Designing a nanobody against ribosomal protein uL24

The target was large ribosomal subunit protein uL24 from the Bacteroidota/Chlorobiota group.

Target sequence: MKLKIKKNDTVVVIAGNDKGKTGRVLEVIPDKMRILVEGINIRVKATRPNPNNQQGGLVHKEMPVHYSNVMLMDADKNPSRVGIRLSNKLDSKGKAIKVRYTKSNDKEI

Starting nanobody, numbered sequentially along the chain: QVQLQESGGGLVQAGGSLRLSCAAAGRTSGLYAMGWFRQAPGKEREFVGTMVLVNGGTYYADSVKGRFIISRDNAKNTVYLQMNSLKPEDTAVYYCAALERLGSYDDYKQYWGQGTQVTVSS

The two are predicted to dock like this:
Amino acid sequence: MKLKIKKNDTVVVIAGNDKGKTGRVLEVIPDKMRILVEGINIRVKATRPNPNNQQGGLVHKEMPVHYSNVMLMDADKNPSRVGIRLSNKLDSKGKAIKVRYTKSNDKEI
Amino acid sequence: QVQLQESGGGLVQAGGSLRLSCAAAGRTSGLYAMGWFRQAPGKEREFVGTMVLVNGGTYYADSVKGRFIISRDNAKNTVYLQMNSLKPEDTAVYYCAALERLGSYDDYKQYWGQGTQVTVSS
């Protein structure tokens, strides 16, 4: 299993300068064990006015964070480890579909 | 489609405090962040601080860290800049800015307020 965290998961930062902040996963970069999390590890820069942006600009750019610095948030807003289990739903072949669940509250993601 | 209205600027003595407000109106549901910039005479507009609206996370320029605090109301339509321990170097026009995320995480539309003057006298 590579990374159990997927795009659109909500995570909390557990280490570093953004510890305690939460955000939605925008992108997973598996080869580098990194993710982009909305609102986390932000680089902010003002840009000068130009013909395409007459008032100048405010640039927010999420920079990658290491997978080990986050945990998935469960539906009750608690950090959780992620498990894999069979669901009560079946695929087209009649097999139970594997789903992720949050171990903290035993709920499917 | 978002309008920003700043208020709370004025004259204050060094060491004093001032609270700026920025109310967002219009189609605010897509707003990703709201924050503050300032521009002193003869200088480039500089970043002061921002709040990411989805998680309440705040980021500040080093020059104001520990003295300025960004907060918001429960409706998330208004952000505040609490400015404490003000210095004459904080004198500037303060601008509210908002970012709307338009789809992908790199696709923003920006909105700016008209600015409010803050003057810190010695």
């Amino acid at each position: 299993m590579k990374l159990k965290i997927k795009k659109n998961d909500t995570v909390v930062v557990i280490a570093g300068n953004d510890k305690g902040k939460t955000g939605r996963v925008l992108e997973v970069i598996p080869d580098k064990m990194r993710i982009l999390v909305e609102g986390i590890n932000i680089r902010v820069k003002a840009t000068r006015p130009n013909p395409n942006n007459q008032q100048g600009g405010l640039v927010h750019k999420e920079m990658p964070v290491h997978y080990s610095n986050v945990m998935l948030m469960d539906a009750d807003k608690n950090p959780s480890r992620v498990g894999i289990r069979l669901s009560n739903k079946l695929d087209s072949k009649g097999k139970a579909i594997k789903v992720r669940y949050t171990k903290s509250n035993d709920k499917e993601i | 489609q978002v309008q920003l209205q700043e208020s709370g600027g004025g004259l204050v003595q060094a060491g004093g405090s001032l609270r700026l407000s920025c109310a967002a109106a219009g189609r605010t549901s897509g707003l990703y962040a709201m924050g503050w910039f300032r521009q002193a005479p003869g200088k480039e507009r500089e970043f002061v601080g921002t709040m990411v609206l989805v998680n309440g996370g705040t980021y500040y320029a080093d020059s104001v860290k520990g003295r300025f605090i960004i907060s918001r109301d429960n409706a998330k339509n208004t952000v505040y800049l609490q400015m404490n321990s003000l210095k004459p170097e904080d004198t500037a026009v303060y601008y509210c800015a908002a970012l709307e995320r338009l789809g992908s995480y790199d696709d923003y539309k920006q909105y700016w307020g008209q600015g409010t003057q803050v003057t810190v006298s010695s």

All structures and binding outcomes here were predicted by computer, and none was measured in an experiment.

Round 1 made the swaps A33F/V54F in CDR1 and CDR2 of the starting nanobody, which had no reliable placement on the target. The variant outperformed it in silico and became the running best. Binder F33 now lay against target I42 and H60, and binder F54 against target E38 and G39. The larger rings probably supplied enough contact surface to settle the nanobody, though their separate contributions were unknown.

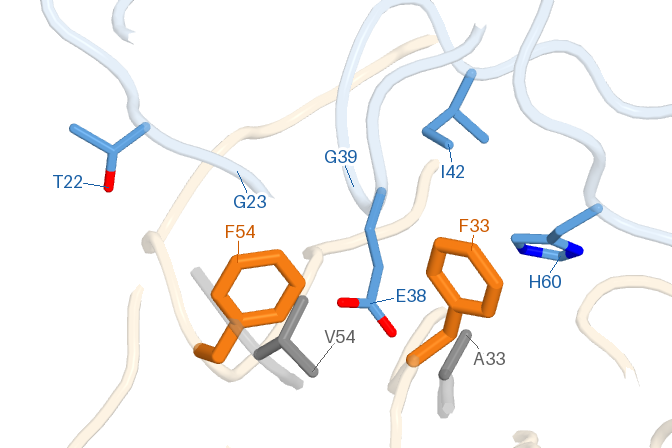
A33F/V54F near target E38, G39, I42 and H60, with old side chains gray, new ones orange and target residues blue. Each close-up shows one of several predicted models, with close polar atoms joined by dashes; some don't hold up in repeat predictions, and the text doesn't count them.

Round 2 tried G57D/Y108N. In CDR2, G57 had grazed target K21, while Y108 in CDR3 had rested on target V59 and H60 and hydrogen bonded to the latter's backbone. Predicted binding was far weaker, and the nanobody could no longer be placed with confidence. Either the lost ring or the replacement of a flexible glycine by a charged residue could have been responsible.

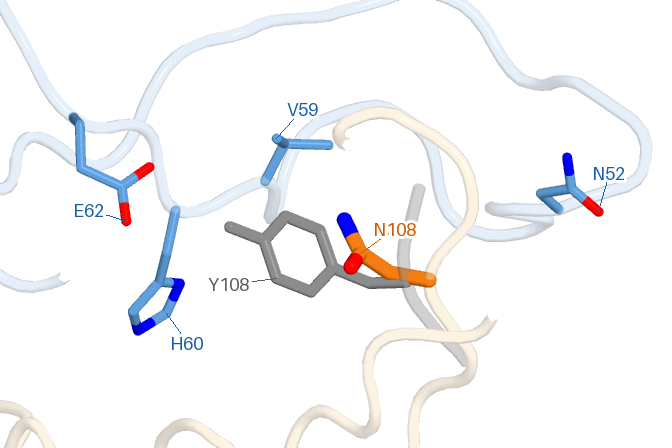
Y108N, overlaid on the earlier pose, beside target V59, H60 and E62.

Round 3 altered CDR1 with Y32F/F33V. Binder Y32 had touched target E38 and hydrogen bonded to target E62 and the G39 backbone, and binder F33 had covered target I42 and H60. The modelled interface deteriorated sharply, leaving no dependable pose. Losing a hydroxyl and a neighboring ring together may have left the loop with too little grip.

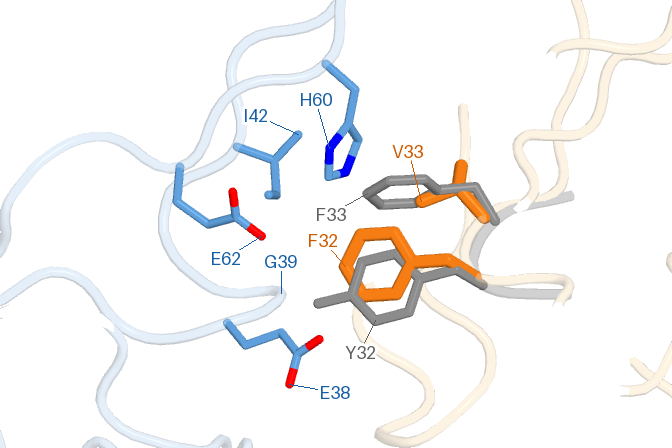
Y32F/F33V with target E38, G39, I42, H60 and E62.

In round 4, F54V/Y108K replaced the ring lying on target E38 and G39 and the one lying on target V59 and H60. The variant underperformed in silico and had no clear docking position. Neither a short valine nor a flexible lysine offers a flat packing face, a plausible reason for the loss.

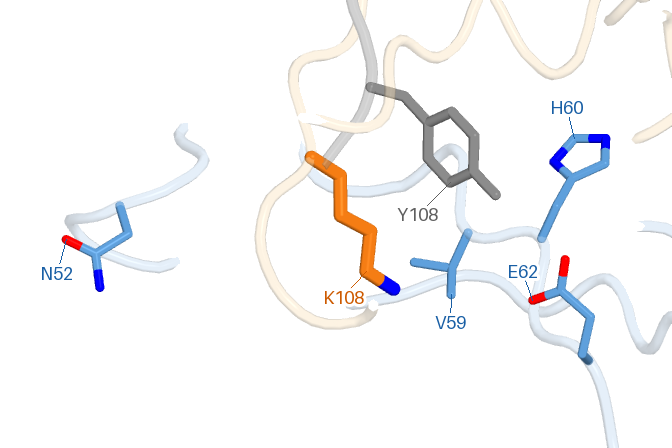
Y108K near target V59, H60 and E62.

Round 5 introduced Y108D/Q110G in CDR3. Binder Y108 had contacted target V59 and H60, and binder Q110 had hydrogen bonded to target N53 and leaned on target Q55. The pair was predicted to bind much more weakly, with no trustworthy pose. Removing two contacting side chains while adding glycine's flexibility may have loosened the loop.

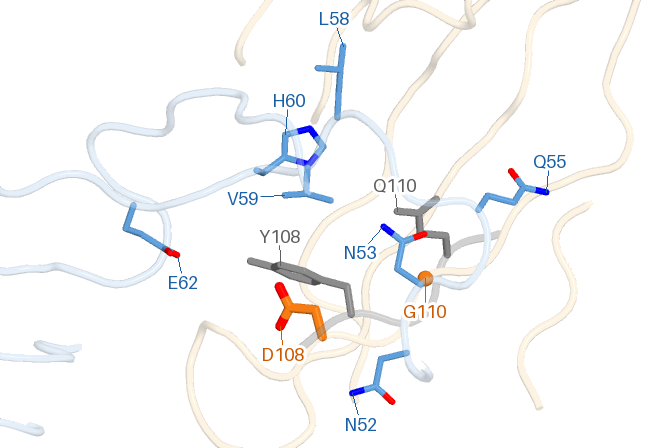
Y108D/Q110G among target N53, Q55, V59 and H60.

Round 6 tested F33L/Y59F. Binder F33 had spanned target I42 and H60. In CDR2, Y59 had packed against target D18, N41 and I42, with hydrogen bonds to D18 and the backbones of target G39 and N41. Predicted binding was about the same, and the round 1 design remained the running best. Leucine kept the contact with target H60, and phenylalanine kept the tyrosine's packing without its hydrogen bonds. Binder T50 lost target H60 and binder R101 lost its salt bridge to target E62, but new packing, including framework F37 on target K45 and A46, may have compensated.

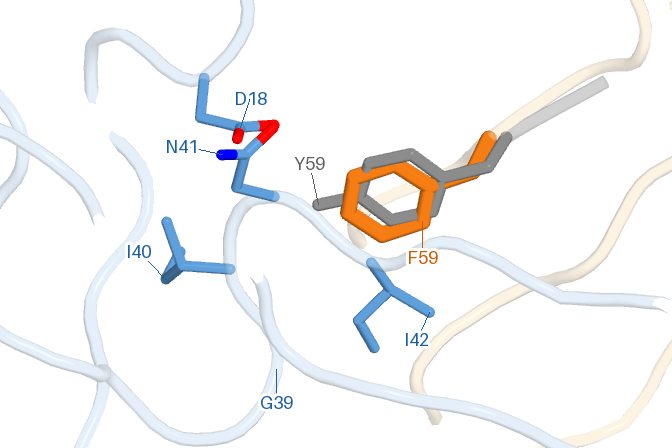
Y59F beside target D18, G39, N41 and I42.

Round 7 made L99F/D106T in CDR3, where L99 had touched target H60 and D106 had lacked a steady partner. The modelled interface improved, and both swaps were carried forward. Binder F99 stayed on target H60, and binder T106 just reached target N52. Framework F37 gained target V44, while binder Y59 lost its bond to the target G39 backbone. A ring may suit the histidine better than leucine does, although removing the aspartate's charge could also have helped.

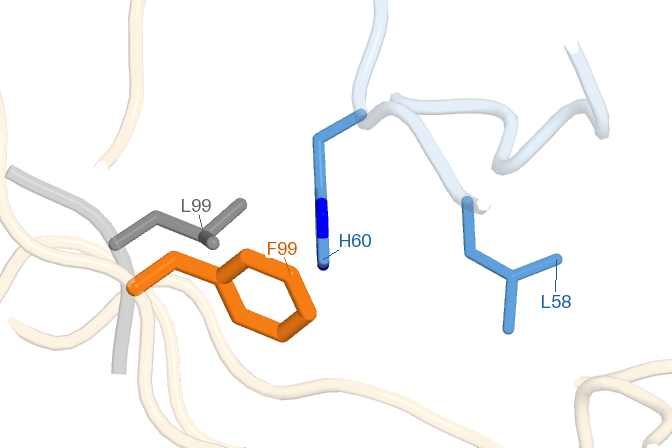
L99F next to target L58 and H60.

Round 8 tried F33Q/Y108W. Binder F33 still sat on target I42 and H60, whereas binder Y108 now only brushed that histidine. The variant underperformed badly in silico, and its placement became uncertain. Polar glutamine may have been a poor partner for the isoleucine, or tryptophan may have been too bulky.

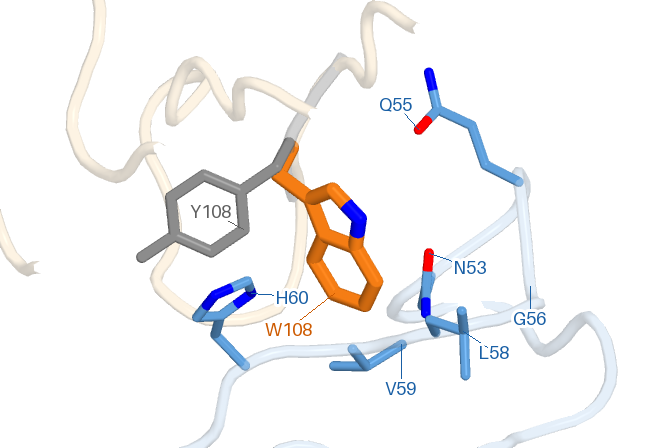
Y108W, superimposed on the earlier pose, near target L58, V59 and H60.

Round 9 combined Y32F/D107S. Binder Y32 had packed against target E38 and hydrogen bonded to it, while D107 in CDR3 had skimmed target N52 and N53. Predicted to bind more tightly, this became the running best. Binder F32 retained the packing, S107 lightly touched target N52, and binder Y108 regained target V59. The hydroxyl at position 32 was evidently dispensable here, but these small contact changes did not clearly explain the gain.

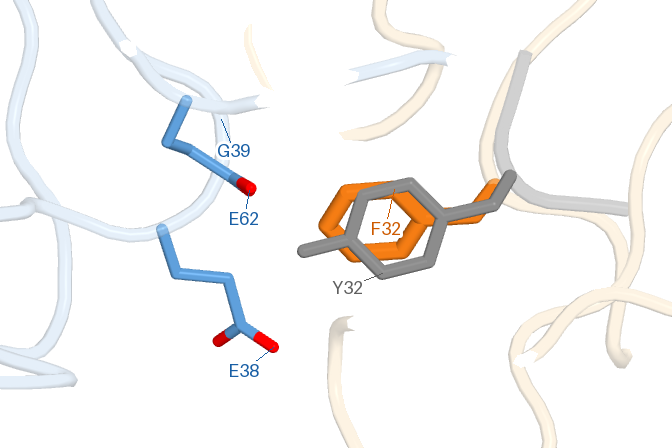
Y32F with target E38, G39 and E62.

Round 10 introduced Y108S/Q110I. Binder Y108 had lain on target V59 and H60, bonding to the H60 backbone, and binder Q110 had scarcely reached target L58. The variant outperformed the running best in silico and replaced it. Binder I110 packed against target L58, which binder S108 also grazed. Binder R101 gained a hydrogen bond to the target H60 backbone and lost a salt bridge to target E38, while binder Y105 left target E27 and L36 and bonded to E38. The new hydrophobic pairing and rearranged bonds may have made the tyrosine unnecessary, although neither swap was tested alone.

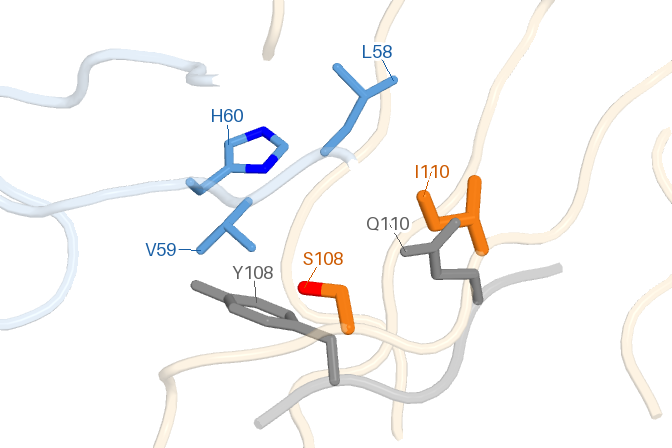
Y108S/Q110I beside target L58, V59 and H60.

Round 11 tested F33Q/T106F. Binder F33 had covered target I42 and H60, and binder T106 had by now settled against target N52, hydrogen bonding to that residue's backbone and, through its own backbone, to target N53. The modelled interface deteriorated severely, and no reliable pose emerged. Phenylalanine cannot make threonine's side-chain hydrogen bond, but the glutamine was an equally plausible cause.

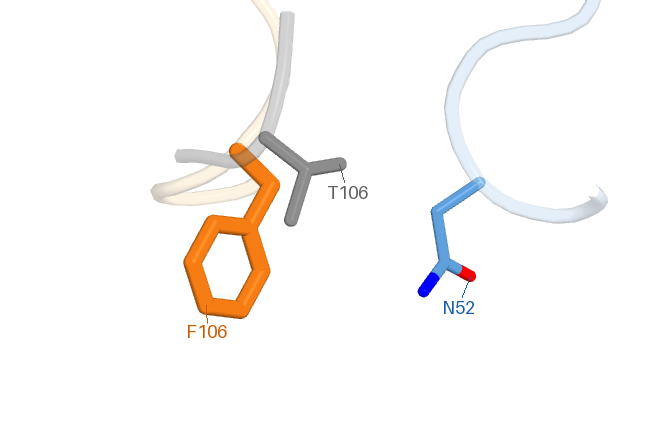
T106F, laid over the earlier pose, next to target N52.

Round 12 changed the same residues, with the same prior contacts, through F33Q/T106L. Binding was again predicted to be far weaker, without a settled pose. A smaller hydrophobic residue at position 106 thus brought no rescue. Every variant containing F33Q had fared poorly, casting suspicion on that swap without isolating it.

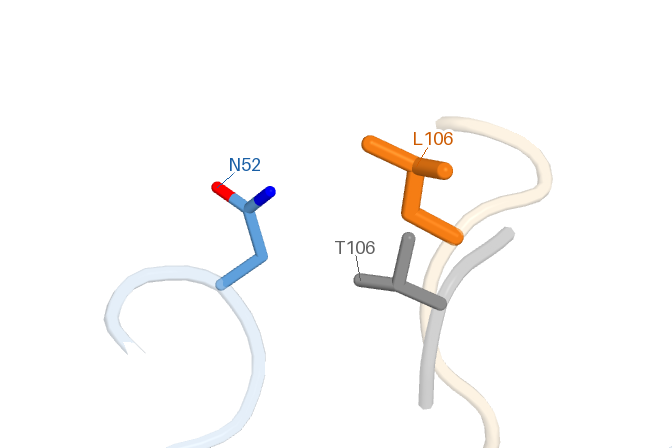
T106L, overlaid on the earlier pose, beside target N52.

Round 13 made F32L/Y59F. Binder F32 had rested on target E38, and binder Y59 on target D18, N41 and I42, with hydrogen bonds to D18 and the N41 backbone. The variant greatly underperformed in silico and could not be placed reliably. Since Y59F had been tolerated in round 6, the lost ring at position 32 was a likely cause, though the hydroxyl might have mattered more in this background.

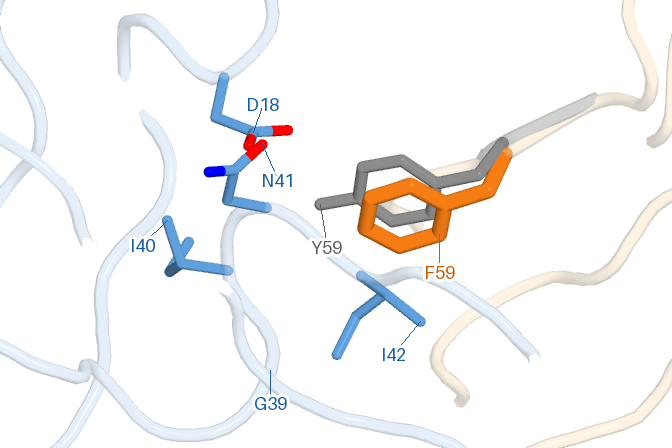
Y59F, superimposed on the earlier pose, among target D18, N41 and I42.

In round 14, Y59R/F99G replaced that same tyrosine and the CDR3 ring touching target H60. The design was predicted to bind more weakly. Its pose shifted, with binder R59 forming a salt bridge to target D18 and hydrogen bonds to target N41 and the I42 backbone. Binder G99 had no lasting contact, F33 lost target I42, and binder Y105 moved off target E38. The new polar contacts apparently could not repay the lost packing.

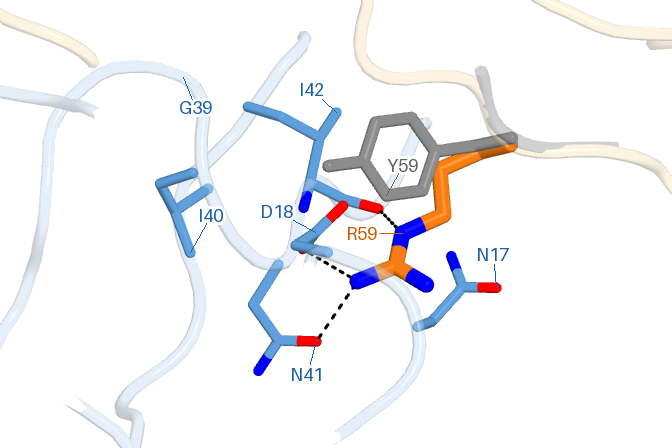
Y59R near target D18, N41 and I42.

Round 15 tried F33V/Y105F. Binder F33 had bridged target I42 and H60, while Y105 in CDR3 had touched target L26 and E38 and hydrogen bonded to the glutamate. The modelled interface deteriorated. The valine reached only target H60 and the new phenylalanine only target L26, while binder F32 slid from target E38 to G39 and I42. Both the shorter reach and the missing hydroxyl may have contributed.

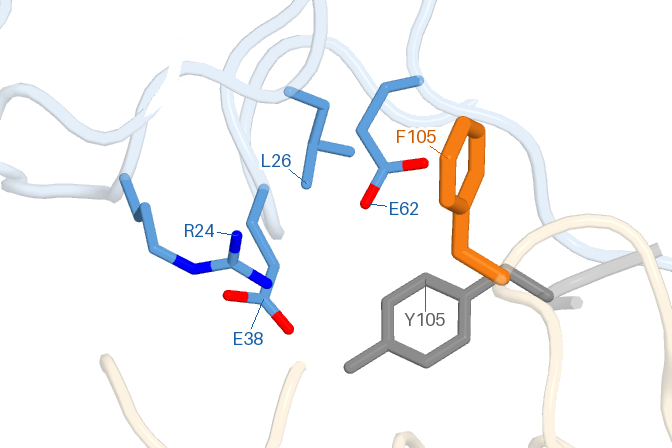
Y105F with target R24, L26, E38 and E62.

Round 16 introduced F54N/R101N. Binder F54 had lain over target E38 and G39, and R101 in CDR3 had bonded to the target H60 backbone and formed a salt bridge with target E62. Predicted binding weakened greatly, and the pose became uncertain. Asparagine probably could not replace the ring's surface, the arginine's reach and charge, or both.

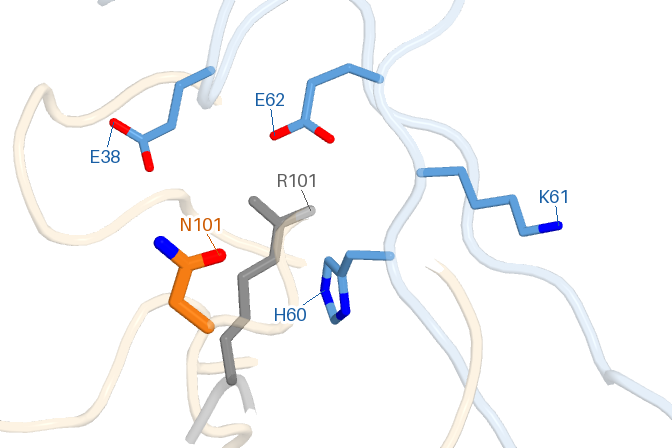
R101N, laid over the earlier pose, near target E38, H60 and E62.

Round 17 altered CDR2 with N55R/Y59G. Binder N55 had touched target K21 and bonded to the target G39 backbone, while binder Y59 had engaged target D18, N41 and I42. The variant underperformed by a wide margin in silico, with no dependable placement. Glycine removed a well-connected side chain, and arginine may have been repelled by the target lysine.

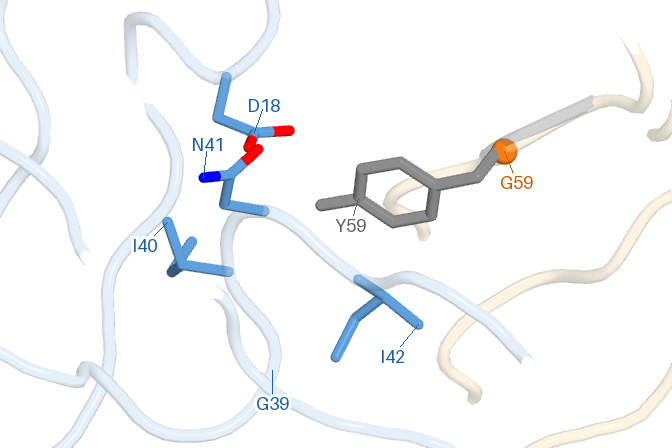
Y59G, overlaid on the earlier pose, beside target D18, N41 and I42.

Round 18 tested T106G/S108Y. Binder T106 had hydrogen bonded to target N52 and N53, and binder S108 had lightly touched target L58. The modelled interface deteriorated markedly. Glycine made no steady contact, and the restored tyrosine only skimmed target H60 and E62. Binder R101 lost its bonds to those two residues and came close to the like charge of target R24, suggesting that CDR3 had rearranged unfavorably.

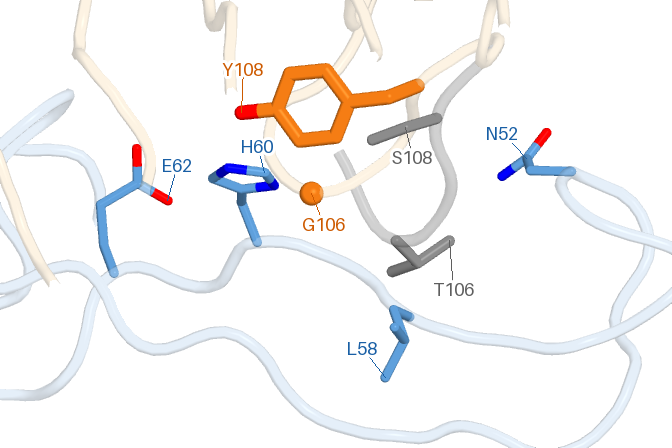
T106G/S108Y among target N52, L58, H60 and E62.

The overall best was the round 10 design, carrying Y32F/A33F/V54F/L99F/D106T/D107S/Y108S/Q110I. It was predicted to bind far more tightly than the start, with moderate confidence in its modelled interface.

Final sequence: QVQLQESGGGLVQAGGSLRLSCAAAGRTSGLFFMGWFRQAPGKEREFVGTMVLFNGGTYYADSVKGRFIISRDNAKNTVYLQMNSLKPEDTAVYYCAAFERLGSYTSSKIYWGQGTQVTVSS

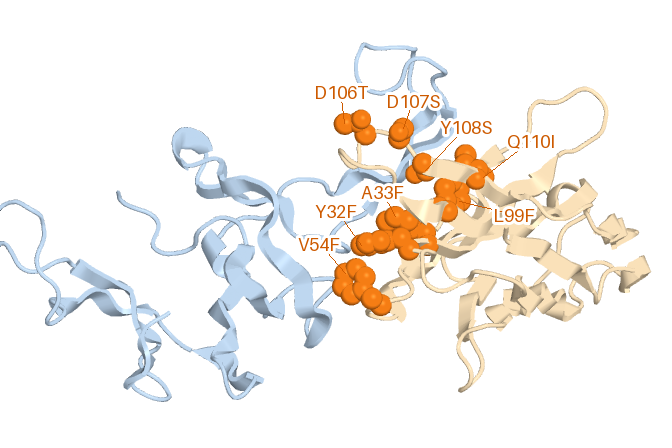
The final complex, with the target pale blue, the binder pale orange and side chains that differ from the start as orange spheres.

The predictions favored aromatic side chains at binder positions 32, 33, 54 and 99, covering target E38, G39, I42 and H60, although leucine at 33 was tolerated in one pairing. They also favored hydrophobic I110, alongside a small serine at 108, joining framework F37 and W112 around target L58. Polar contacts completed the interface: binder Y59 with target D18 and N41, binder R101 with target H60 and E62, binder Y105 with target E38, and binder T106 with target N52 and N53.

Because the swaps came in pairs, these preferences remain inferences. On that evidence, the predictions favored avoiding glutamine or valine at binder position 33, loss of the rings at 32 and 54, glycine at 59, 99 or 106, a bulky hydrophobic residue at 106, and loss of the long, positive side chain at 101.